A nanobody against 6-carboxy-5,6,7,8-tetrahydropterin synthase

The starting design is a 112-residue nanobody that lays its three CDR loops and part of its framework against helices and neighbouring loops of an actinomycete 6-carboxy-5,6,7,8-tetrahydropterin synthase. The complexes are computer models, and every binding outcome is predicted from them rather than measured.

Target sequence: MLTITKEFHFSSSHVLDRLPEGHPCARMHGHNYVVVLELSAPRAELNHAGFVRDYRELDVFKKWLDDTLDHRHLNEVMDGVSPSAENLAVWIHDLWREQLPELTAVRVSETPKTWVVYRPAPLRGPAG

Starting binder: EVQLVESGGGLVQAGGSLRLSCVASGIITNGVLYAWYRQPPGNERDWVATIYGGATVYADSVKGRFTVSRDNAKNTLYLQMNSLEPEDTATYYCWDYYRDIWGQGTLVTVSS

Backbone model:
């Protein structure tokens, strides 16, 4: 199993609504997020150039981040899902699993020293 | 027992537009992931688009031409298809990701 990674950055705000009013974390916060995508394939499934996937093919993900999340309020974008780093990692994975079938993990950081890693078990594909 | 029912398919000329609907017997909410797939004649089912919360992701072949939306009050998902091409001819299905439930499909035929 071979794994490639690519790192992306965006800045956005959120509020954690389930905290009491007046709590410091109940106010709007801005973060500089780092997202790492992990894409994996067995050696037998590498493309004809020997790649899991060409890194330039992930530019669609960068454009999506820039258009959807960067300089946005996550509570509005993730409407119906609380905008914790944990939920953001799962949310990104579930949104992108079909466009990136090699996607095996999403990592999210809100601060330089802390990371969330979402590594789902292999899921059922669509019934065919 | 949750069911998804697609409608709005039909025959349309290239360059035309159609809007597909997918009505759910359960509640459609922003916190649930839904997707559209299509199966061209004699081919496998291909992913078209996904909606989750306020965000959407599209297959490269439909990006800029197709738009997914939902109306929670009507328990309905929509796929707006513009600038249709003969290659868009397929049976279109909606899918509830977490329940793993498919609709019966609605046929779209795009003539040249």
């Amino acid at each position: 199993m071979l794994t490639i990674t690519k790192e992306f950055h965006f800045s956005s705000s959120h509020v954690l609504d389930r905290l009491p009013e007046g709590h410091p974390c109940a106010r709007m916060h801005g973060h500089n997020y780092v997202v790492v995508l992990e894409l994996s394939a067995p050696r037998a499934e590498l493309n004809h150039a020997g790649f899991v996937r060409d890194y330039r093919e992930l530019d669609v993900f960068k454009k999506w981040l820039d258009d959807t999340l960067d300089h946005r309020h996550l509570n509005e974008v993730m409407d119906g899902v609380s905008p914790s780093a944990e939920n953001l990692a799962v949310w990104i994975h579930d949104l992108w699993r079909e466009q990136l079938p090699e996607l095996t993990a999403v990592r999210v950081s809100e601060t330089p020293k802390t990371w969330v890693v979402y590594r789902p078990a292999p899921l059922r594909g669509p019934a065919g | 027992e949750v069911q998804l029912v697609e409608s709005g398919g039909g025959l349309v000329q290239a360059g035309g537009s159609l809007r597909l609907s997918c009505v759910a017997s359960g509640i459609i909410t922003n916190g649930v992931l839904y997707a559209w797939y299509r199966q061209p004649p004699g081919n496998e089912r291909d992913w078209v688009a996904t909606i989750y919360g306020g965000a959407t992701v599209y297959a490269d072949s439909v990006k800029g031409r197709f738009t997914v939306s939902r109306d929670n009050a009507k328990n309905t998902l929509y796929l707006q298809m513009n600038s249709l091409e003969p290659e868009d001819t397929a049976t279109y299905y909606c899918w509830d990701y977490y329940r793993d439930i498919w609709g019966q499909g609605t046929l779209v035929t795009v003539s040249s």

Numbering is sequential along each chain, with no antibody scheme. In the binder's CDR2, Tyr52, Ala55 and Val57 cover a hydrophobic patch around target Trp64, Trp91, Leu95 and Trp96, while Gly54 and Thr56 make backbone hydrogen bonds to target Val77 and Trp64. Further out, binder Asn30, Tyr37, Asp60 and Tyr98 hydrogen-bond to target Asp79, Glu98, Gln99 and Asp94, respectively. Each variant alters the best binder so far, the template, and is compared with it.

1. The variant with glycine 54 to arginine, alanine 55 to glycine and tyrosine 98 to serine shows greatly reduced predicted binding. It has no reliable placement on the target. Serine may be too short to reach target Asp94 as tyrosine does, but the three changes cannot be separated.

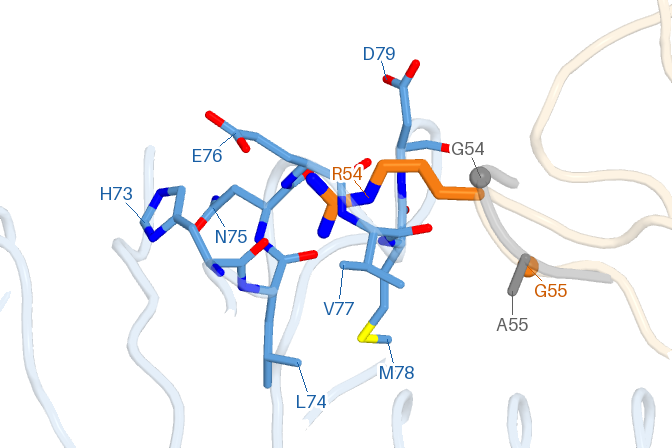
Glycine 54 to arginine and alanine 55 to glycine, overlaid on the template pose near target Val77, with old side chains gray, new ones orange and target residues blue. The close-ups each come from a single predicted structure, whose polar contacts are dashed; some don't hold up in repeat predictions, and the text doesn't count them.

2. Once tyrosine 52 to leucine, glycine 54 to arginine and alanine 55 to glycine are introduced, the nanobody is predicted to bind more tightly. Leu52 keeps target Trp91 and Leu95 but gives up Val81 and Asp94. Arg54 retains the backbone bond to target Val77 and adds packing there, while Gly55 only grazes the surface. Leucine may suit this remodelled loop better than the bulkier tyrosine. All three changes enter the template.

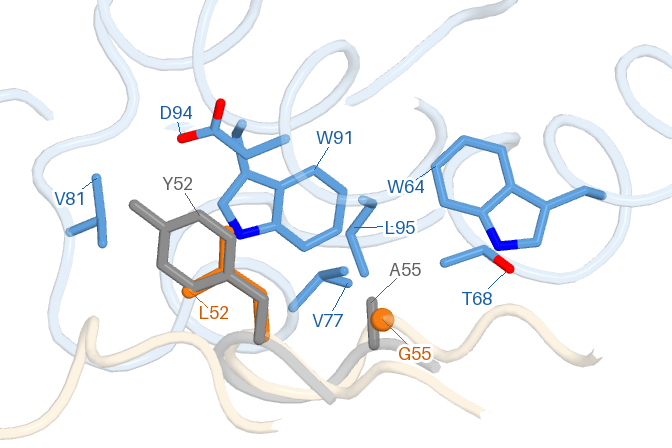
Tyrosine 52 to leucine and alanine 55 to glycine, beside target Trp91 and Leu95.

3. For leucine 33 to lysine, threonine 50 to leucine and isoleucine 51 to asparagine, predicted affinity declines steeply. In the template, Leu33 rests on target Asp94 and Thr50 on target Leu95, which Ile51 hardly reaches. No trustworthy complex emerges; perhaps the changes at 50 and 51 disturb the strand supporting CDR2.

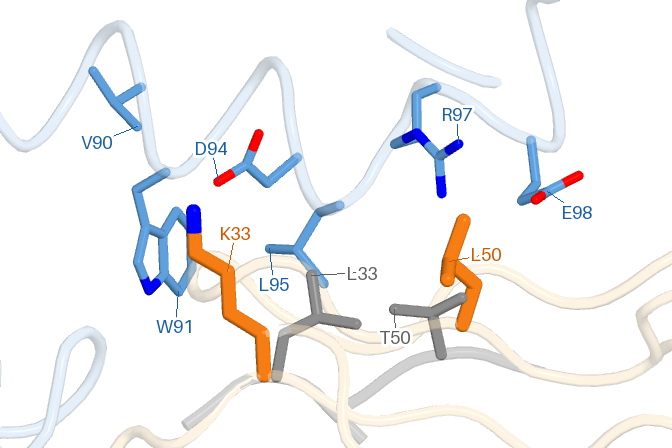
Leucine 33 to lysine and threonine 50 to leucine, overlaid on the template pose near target Asp94 and Leu95.

4. Changing arginine 54 to lysine and tyrosine 98 to phenylalanine sharply decreases modelled affinity. The binder docks differently: Lys54 loses hold of target Val77, and Phe98 lies against target Gln99. Phenylalanine lacks the hydroxyl that can bond to target Asp94, which may contribute.

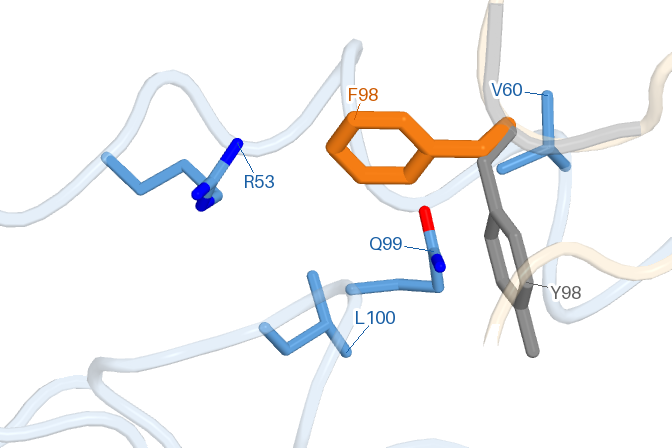
Tyrosine 98 to phenylalanine near target Gln99, with the old binder overlaid on the new pose.

5. With asparagine 30 to serine and leucine 33 to isoleucine, computed binding is much weaker. In a different pose, Ser30 has no stable partner, and Ile33 leaves target Asp94 for Trp64, Leu95 and Trp96. The asparagine's bond to target Asp79 may help orient the binder.

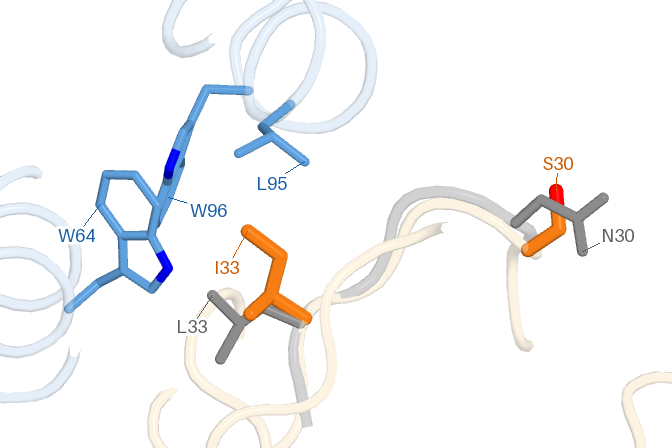
Asparagine 30 to serine and leucine 33 to isoleucine, with target Trp64, Leu95 and Trp96 and the old binder overlaid on the new pose.

6. The variant with threonine 56 to proline and tyrosine 98 to isoleucine is expected to bind far worse. The template residues bond to target Trp64 and Asp94, and their replacements yield no dependable pose. Proline constrains the backbone and isoleucine has no polar side-chain group, so either could be responsible.

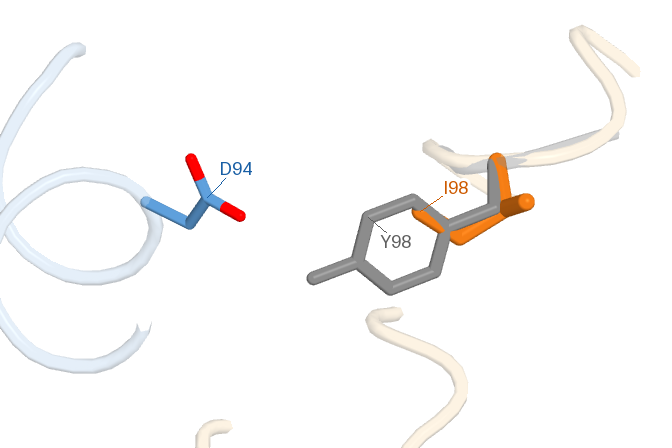
Tyrosine 98 to isoleucine, overlaid on the template pose near target Asp94.

7. The variant with glycine 53 to histidine and threonine 56 to methionine shows much poorer predicted binding. The binder settles differently, with His53 against target Leu95 and Met56 no longer bonded to target Trp64. Gly53 only brushes the target, but its small size may let the loop seat properly.

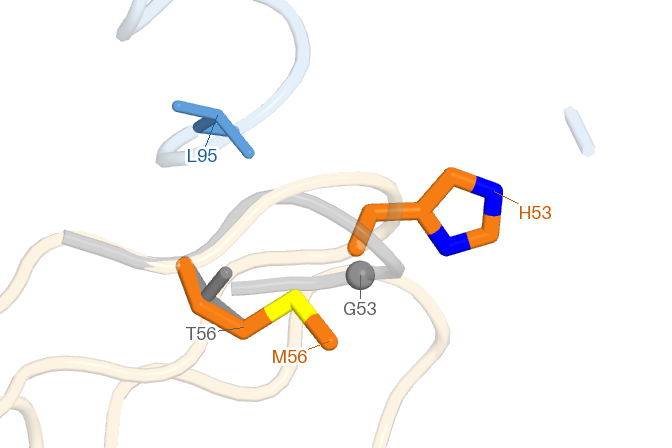
Glycine 53 to histidine and threonine 56 to methionine, with target Leu95 and the old binder overlaid on the new pose.

8. Once leucine 33 to valine and arginine 54 to lysine are introduced, the nanobody becomes a far weaker binder in the model. Val33 still meets target Asp94, and Lys54 keeps target Val77 while adding Asp79. However, the pose shifts, separating binder Asn30 from target Gly80, and binder Tyr37 and Trp95 from target Pro126. These conservative changes seem to do their damage at a distance.

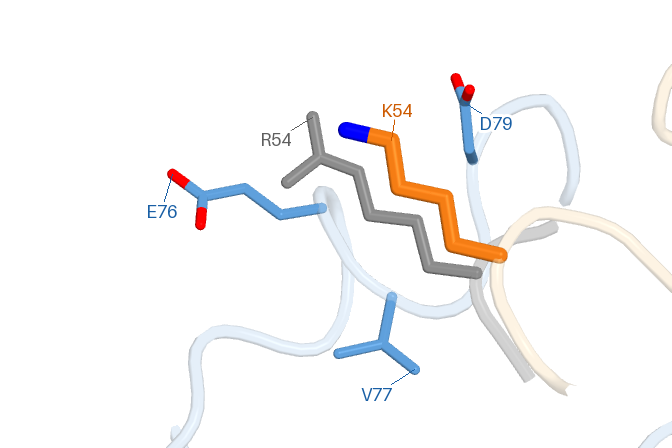
Arginine 54 to lysine, beside target Glu76, Val77 and Asp79.

9. For glycine 31 to serine and tyrosine 58 to asparagine, predicted affinity falls far below the template's. Gly31 merely skims target Asp79 to Val81, and Tyr58 scarcely meets target Gln99. The variant cannot be placed reliably, and such light contacts do not explain why.

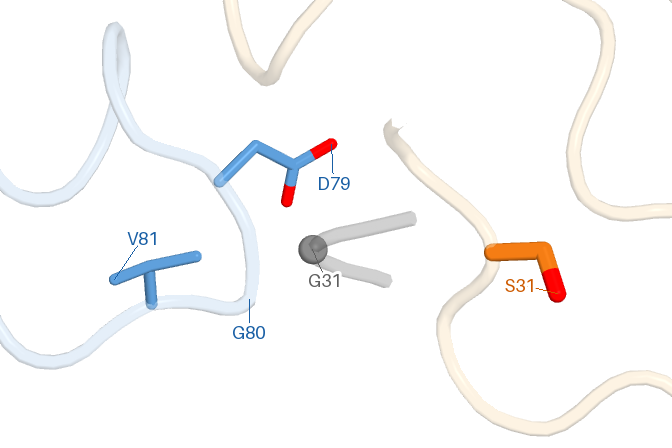
Glycine 31 to serine, overlaid on the template pose near target Asp79, Gly80 and Val81.

10. Changing asparagine 30 to lysine and leucine 52 to glycine greatly decreases predicted affinity. No convincing pose remains. Glycine removes the side chain covering target Trp91 and Leu95, and lysine, despite its complementary charge, may not reproduce the short amide's bond to target Asp79.

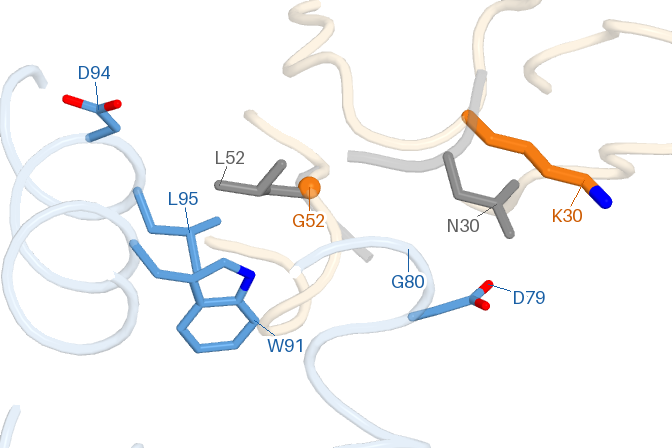
Asparagine 30 to lysine and leucine 52 to glycine, overlaid on the template pose near target Asp79, Trp91 and Leu95.

11. With valine 57 to methionine, tryptophan 95 to phenylalanine and tyrosine 97 to asparagine, computed binding is weaker. Met57 loses target Trp64, and the smaller Phe95 loses target Pro126. Asn97 gains a hydrogen bond to target Arg97, apparently too little compensation, since binder Thr56 and Tyr98 also lose their bonds to target Trp64 and Asp94.

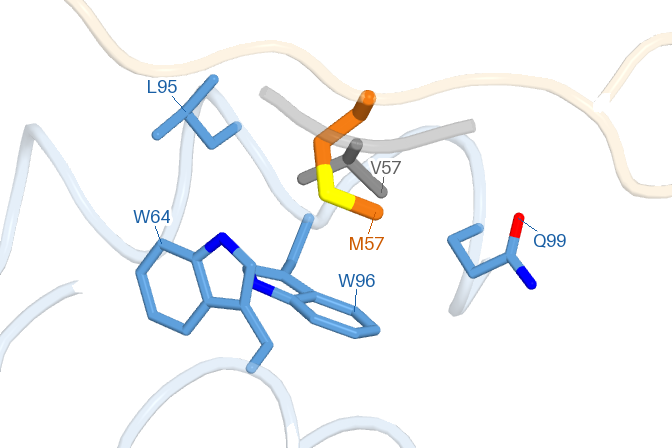
Valine 57 to methionine, among target Trp64, Leu95, Trp96 and Gln99.

12. The variant with glycine 31 to tyrosine, leucine 52 to tyrosine and tyrosine 58 to leucine is expected to bind much worse. Tyr31 lies on target Gly80 and Val81, while binder Asn30 loses Gly80. Tyr52 regains target Val81 and Asp94, and Leu58 stays peripheral. The contacts offer no clear cause, though variant 1 also combines Tyr52 with Arg54 and Gly55, possibly a poor match.

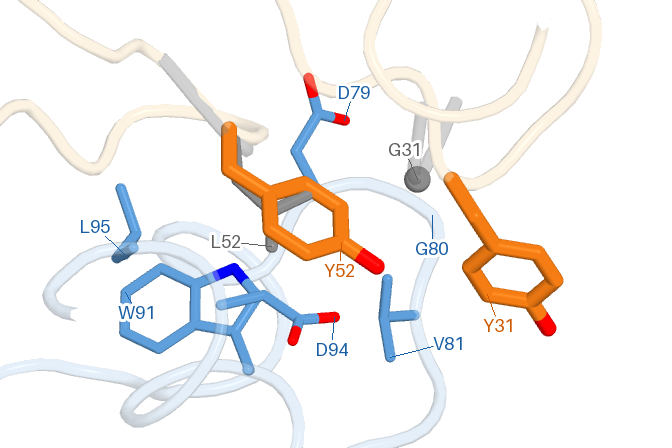
Glycine 31 to tyrosine and leucine 52 to tyrosine, beside target Gly80, Val81 and Trp91.

13. The variant with isoleucine 51 to aspartate, leucine 52 to glycine and tryptophan 95 to threonine shows severely reduced predicted binding. Its placement is uncertain. It sheds the large side chains that meet target Trp91, Leu95 and Pro126, and Asp51 puts a charge where the isoleucine probably faces the nanobody's core.

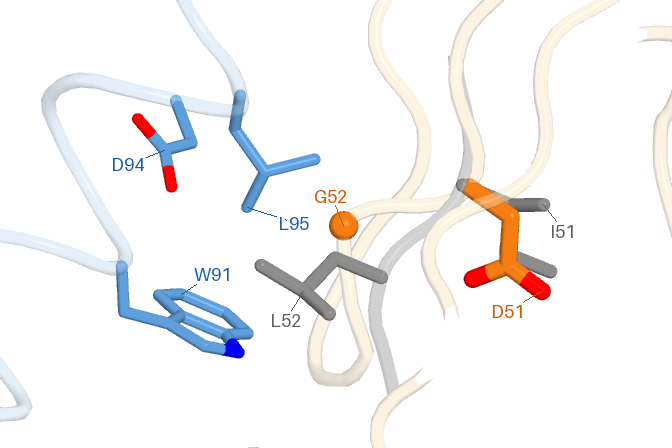
Isoleucine 51 to aspartate and leucine 52 to glycine, overlaid on the template pose near target Trp91 and Leu95.

14. Once asparagine 30 to aspartate, arginine 54 to histidine and tyrosine 98 to aspartate are introduced, modelled binding becomes far weaker. His54 preserves the contacts with target Val77, but Asp30 trades a hydrogen bond for a like charge beside target Asp79. Asp98 loses target Asp94, and binder Tyr97 leaves target Arg97. Repulsion from this acidic surface is a plausible cause.

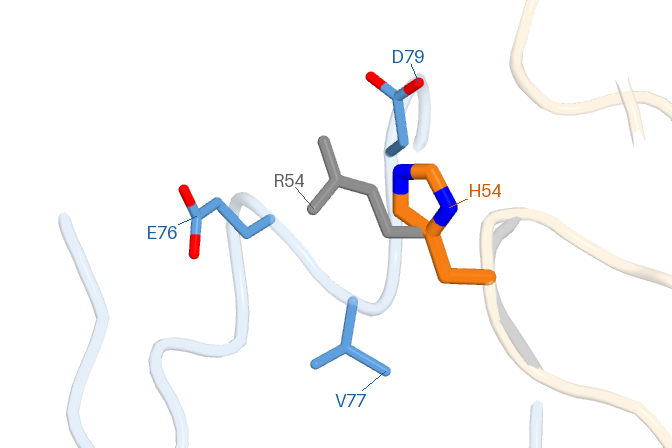
Arginine 54 to histidine, beside target Glu76, Val77 and Asp79.

15. For arginine 54 to glycine, tyrosine 97 to glutamate and tyrosine 98 to serine, predicted affinity improves on the template. Glu97 forms a salt bridge with target Arg97, Gly54 keeps the backbone bond to target Val77, and binder Leu52 gains one to target Trp91. Ser98 makes no lasting contact, so the tyrosine's bond to target Asp94 is dispensable here, perhaps offset by the new bridge. All three changes are carried forward.

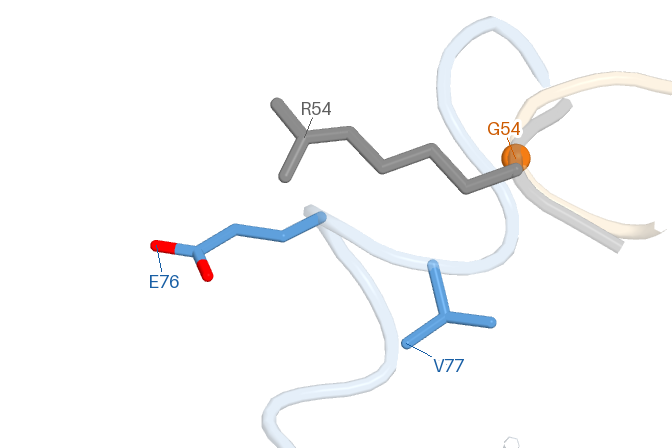
Arginine 54 to glycine, beside target Glu76 and Val77.

16. Changing threonine 50 to serine and valine 57 to glycine strongly decreases expected affinity. In the template, both residues touch target Leu95, and Val57 also meets target Trp64 and Trp96. No credible complex forms, probably because the smaller residues leave this hydrophobic patch poorly covered.

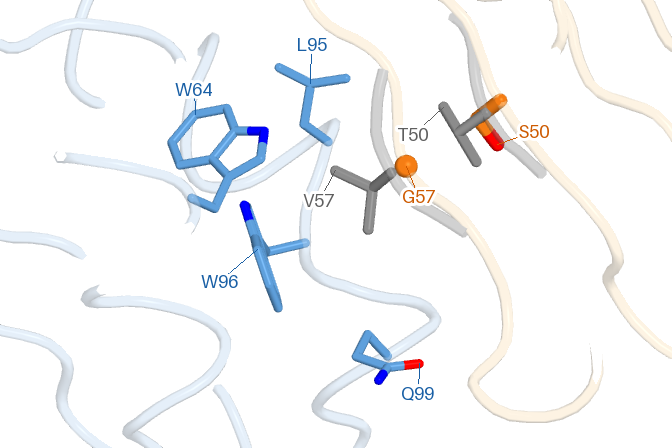
Threonine 50 to serine and valine 57 to glycine, overlaid on the template pose near target Trp64, Leu95 and Trp96.

17. With glycine 53 to phenylalanine and glycine 54 to serine, computed binding is far weaker. The template's glycines run alongside target Val77, whereas the variant finds no secure pose. Position 54 accepts arginine in variant 2, so suspicion falls on bulk at 53, as in variant 7.

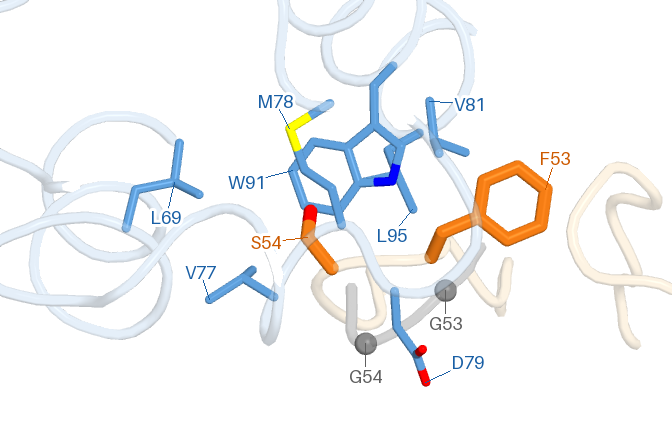
Glycine 53 to phenylalanine and glycine 54 to serine, overlaid on the template pose near target Val77, Met78 and Asp79.

18. The variant with leucine 52 to histidine, glycine 54 to alanine and tyrosine 58 to asparagine is expected to bind about equally well. His52 reproduces leucine's contacts with target Trp91 and Leu95, Ala54 keeps the bond to target Val77 and adds packing, and Asn58 remains marginal. Tolerance of Asn58 here suggests that Ser31 is the greater problem in variant 9. The template stays unchanged.

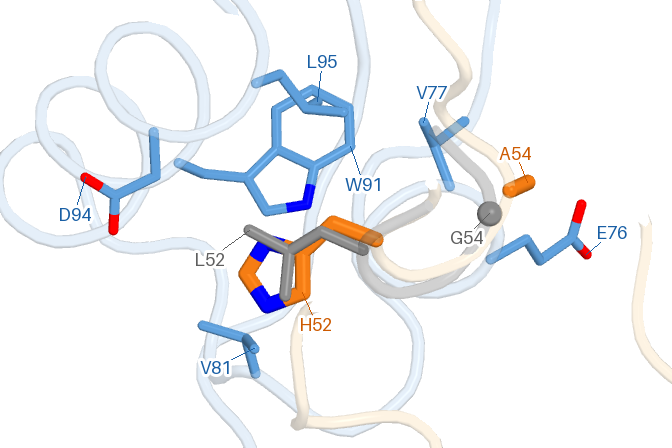
Leucine 52 to histidine and glycine 54 to alanine, beside target Val77, Trp91 and Leu95.

19. The variant with glycine 54 to arginine and glutamate 97 to lysine shows improved predicted binding. Arg54 keeps the bond to target Val77, rests against it and adds a hydrogen bond to the backbone of target Glu76. Lys97 exchanges the salt bridge with target Arg97 for one with target Asp94. Binder Tyr37 gains packing on target Glu98, while Leu52 loses its backbone bond to target Trp91. Either change could supply the gain, and both are kept.

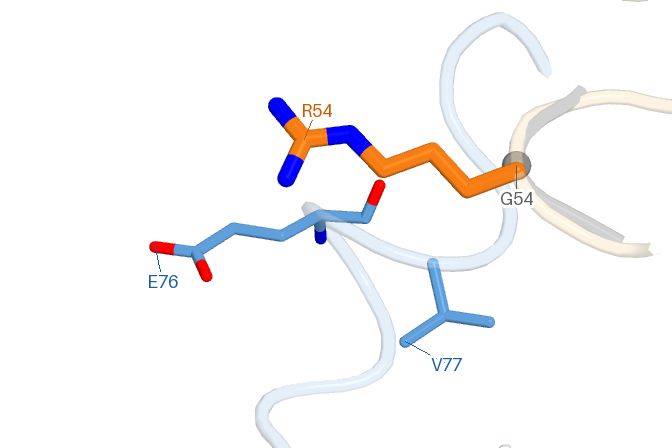
Glycine 54 to arginine, beside target Glu76 and Val77.

Variant 19 is the best design overall, with a confidently modelled interface and far better predicted binding than the start. It carries tyrosine 52 to leucine, glycine 54 to arginine, alanine 55 to glycine, tyrosine 97 to lysine and tyrosine 98 to serine.

Final binder: EVQLVESGGGLVQAGGSLRLSCVASGIITNGVLYAWYRQPPGNERDWVATILGRGTVYADSVKGRFTVSRDNAKNTLYLQMNSLEPEDTATYYCWDKSRDIWGQGTLVTVSS

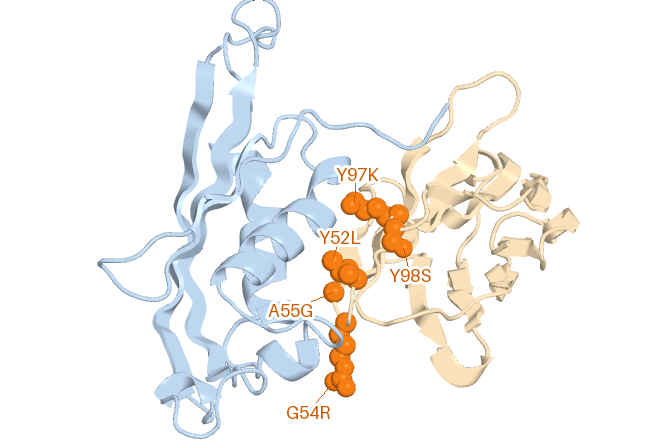
The whole final complex, with the target pale blue, the binder pale orange and side chains that differ from the start as orange spheres.

The predictions favor a binder whose CDR2 covers target Trp64, Trp91, Leu95 and Trp96 with medium-sized side chains: Thr50, Val57 and Leu52, where histidine also appears acceptable. Backbone bonds from binder positions 54 and 56 hold this loop against target Val77 and Trp64. Position 54 accepts several residues, with arginine able to reach target Glu76 as well.

Around that centre, they favor polar partners: the neutral amide of binder Asn30 for target Asp79, and framework Tyr37 and Asp60 for target Glu98 and Gln99. Binder position 97 can use either charge, because target Asp94 and Arg97 are both within reach, and the best design uses lysine. It also retains Leu33 on target Asp94, Trp47 on target Glu98 and Gln99, and Trp95 and Trp102 on target Pro126.

The models disfavor glycine at binder positions 52 or 57, enlarging Gly31 or Gly53, replacing Leu33 or Thr56, lysine at 54, and an acid beside target Asp79. Every variant combines changes, so these preferences for individual positions remain inferences.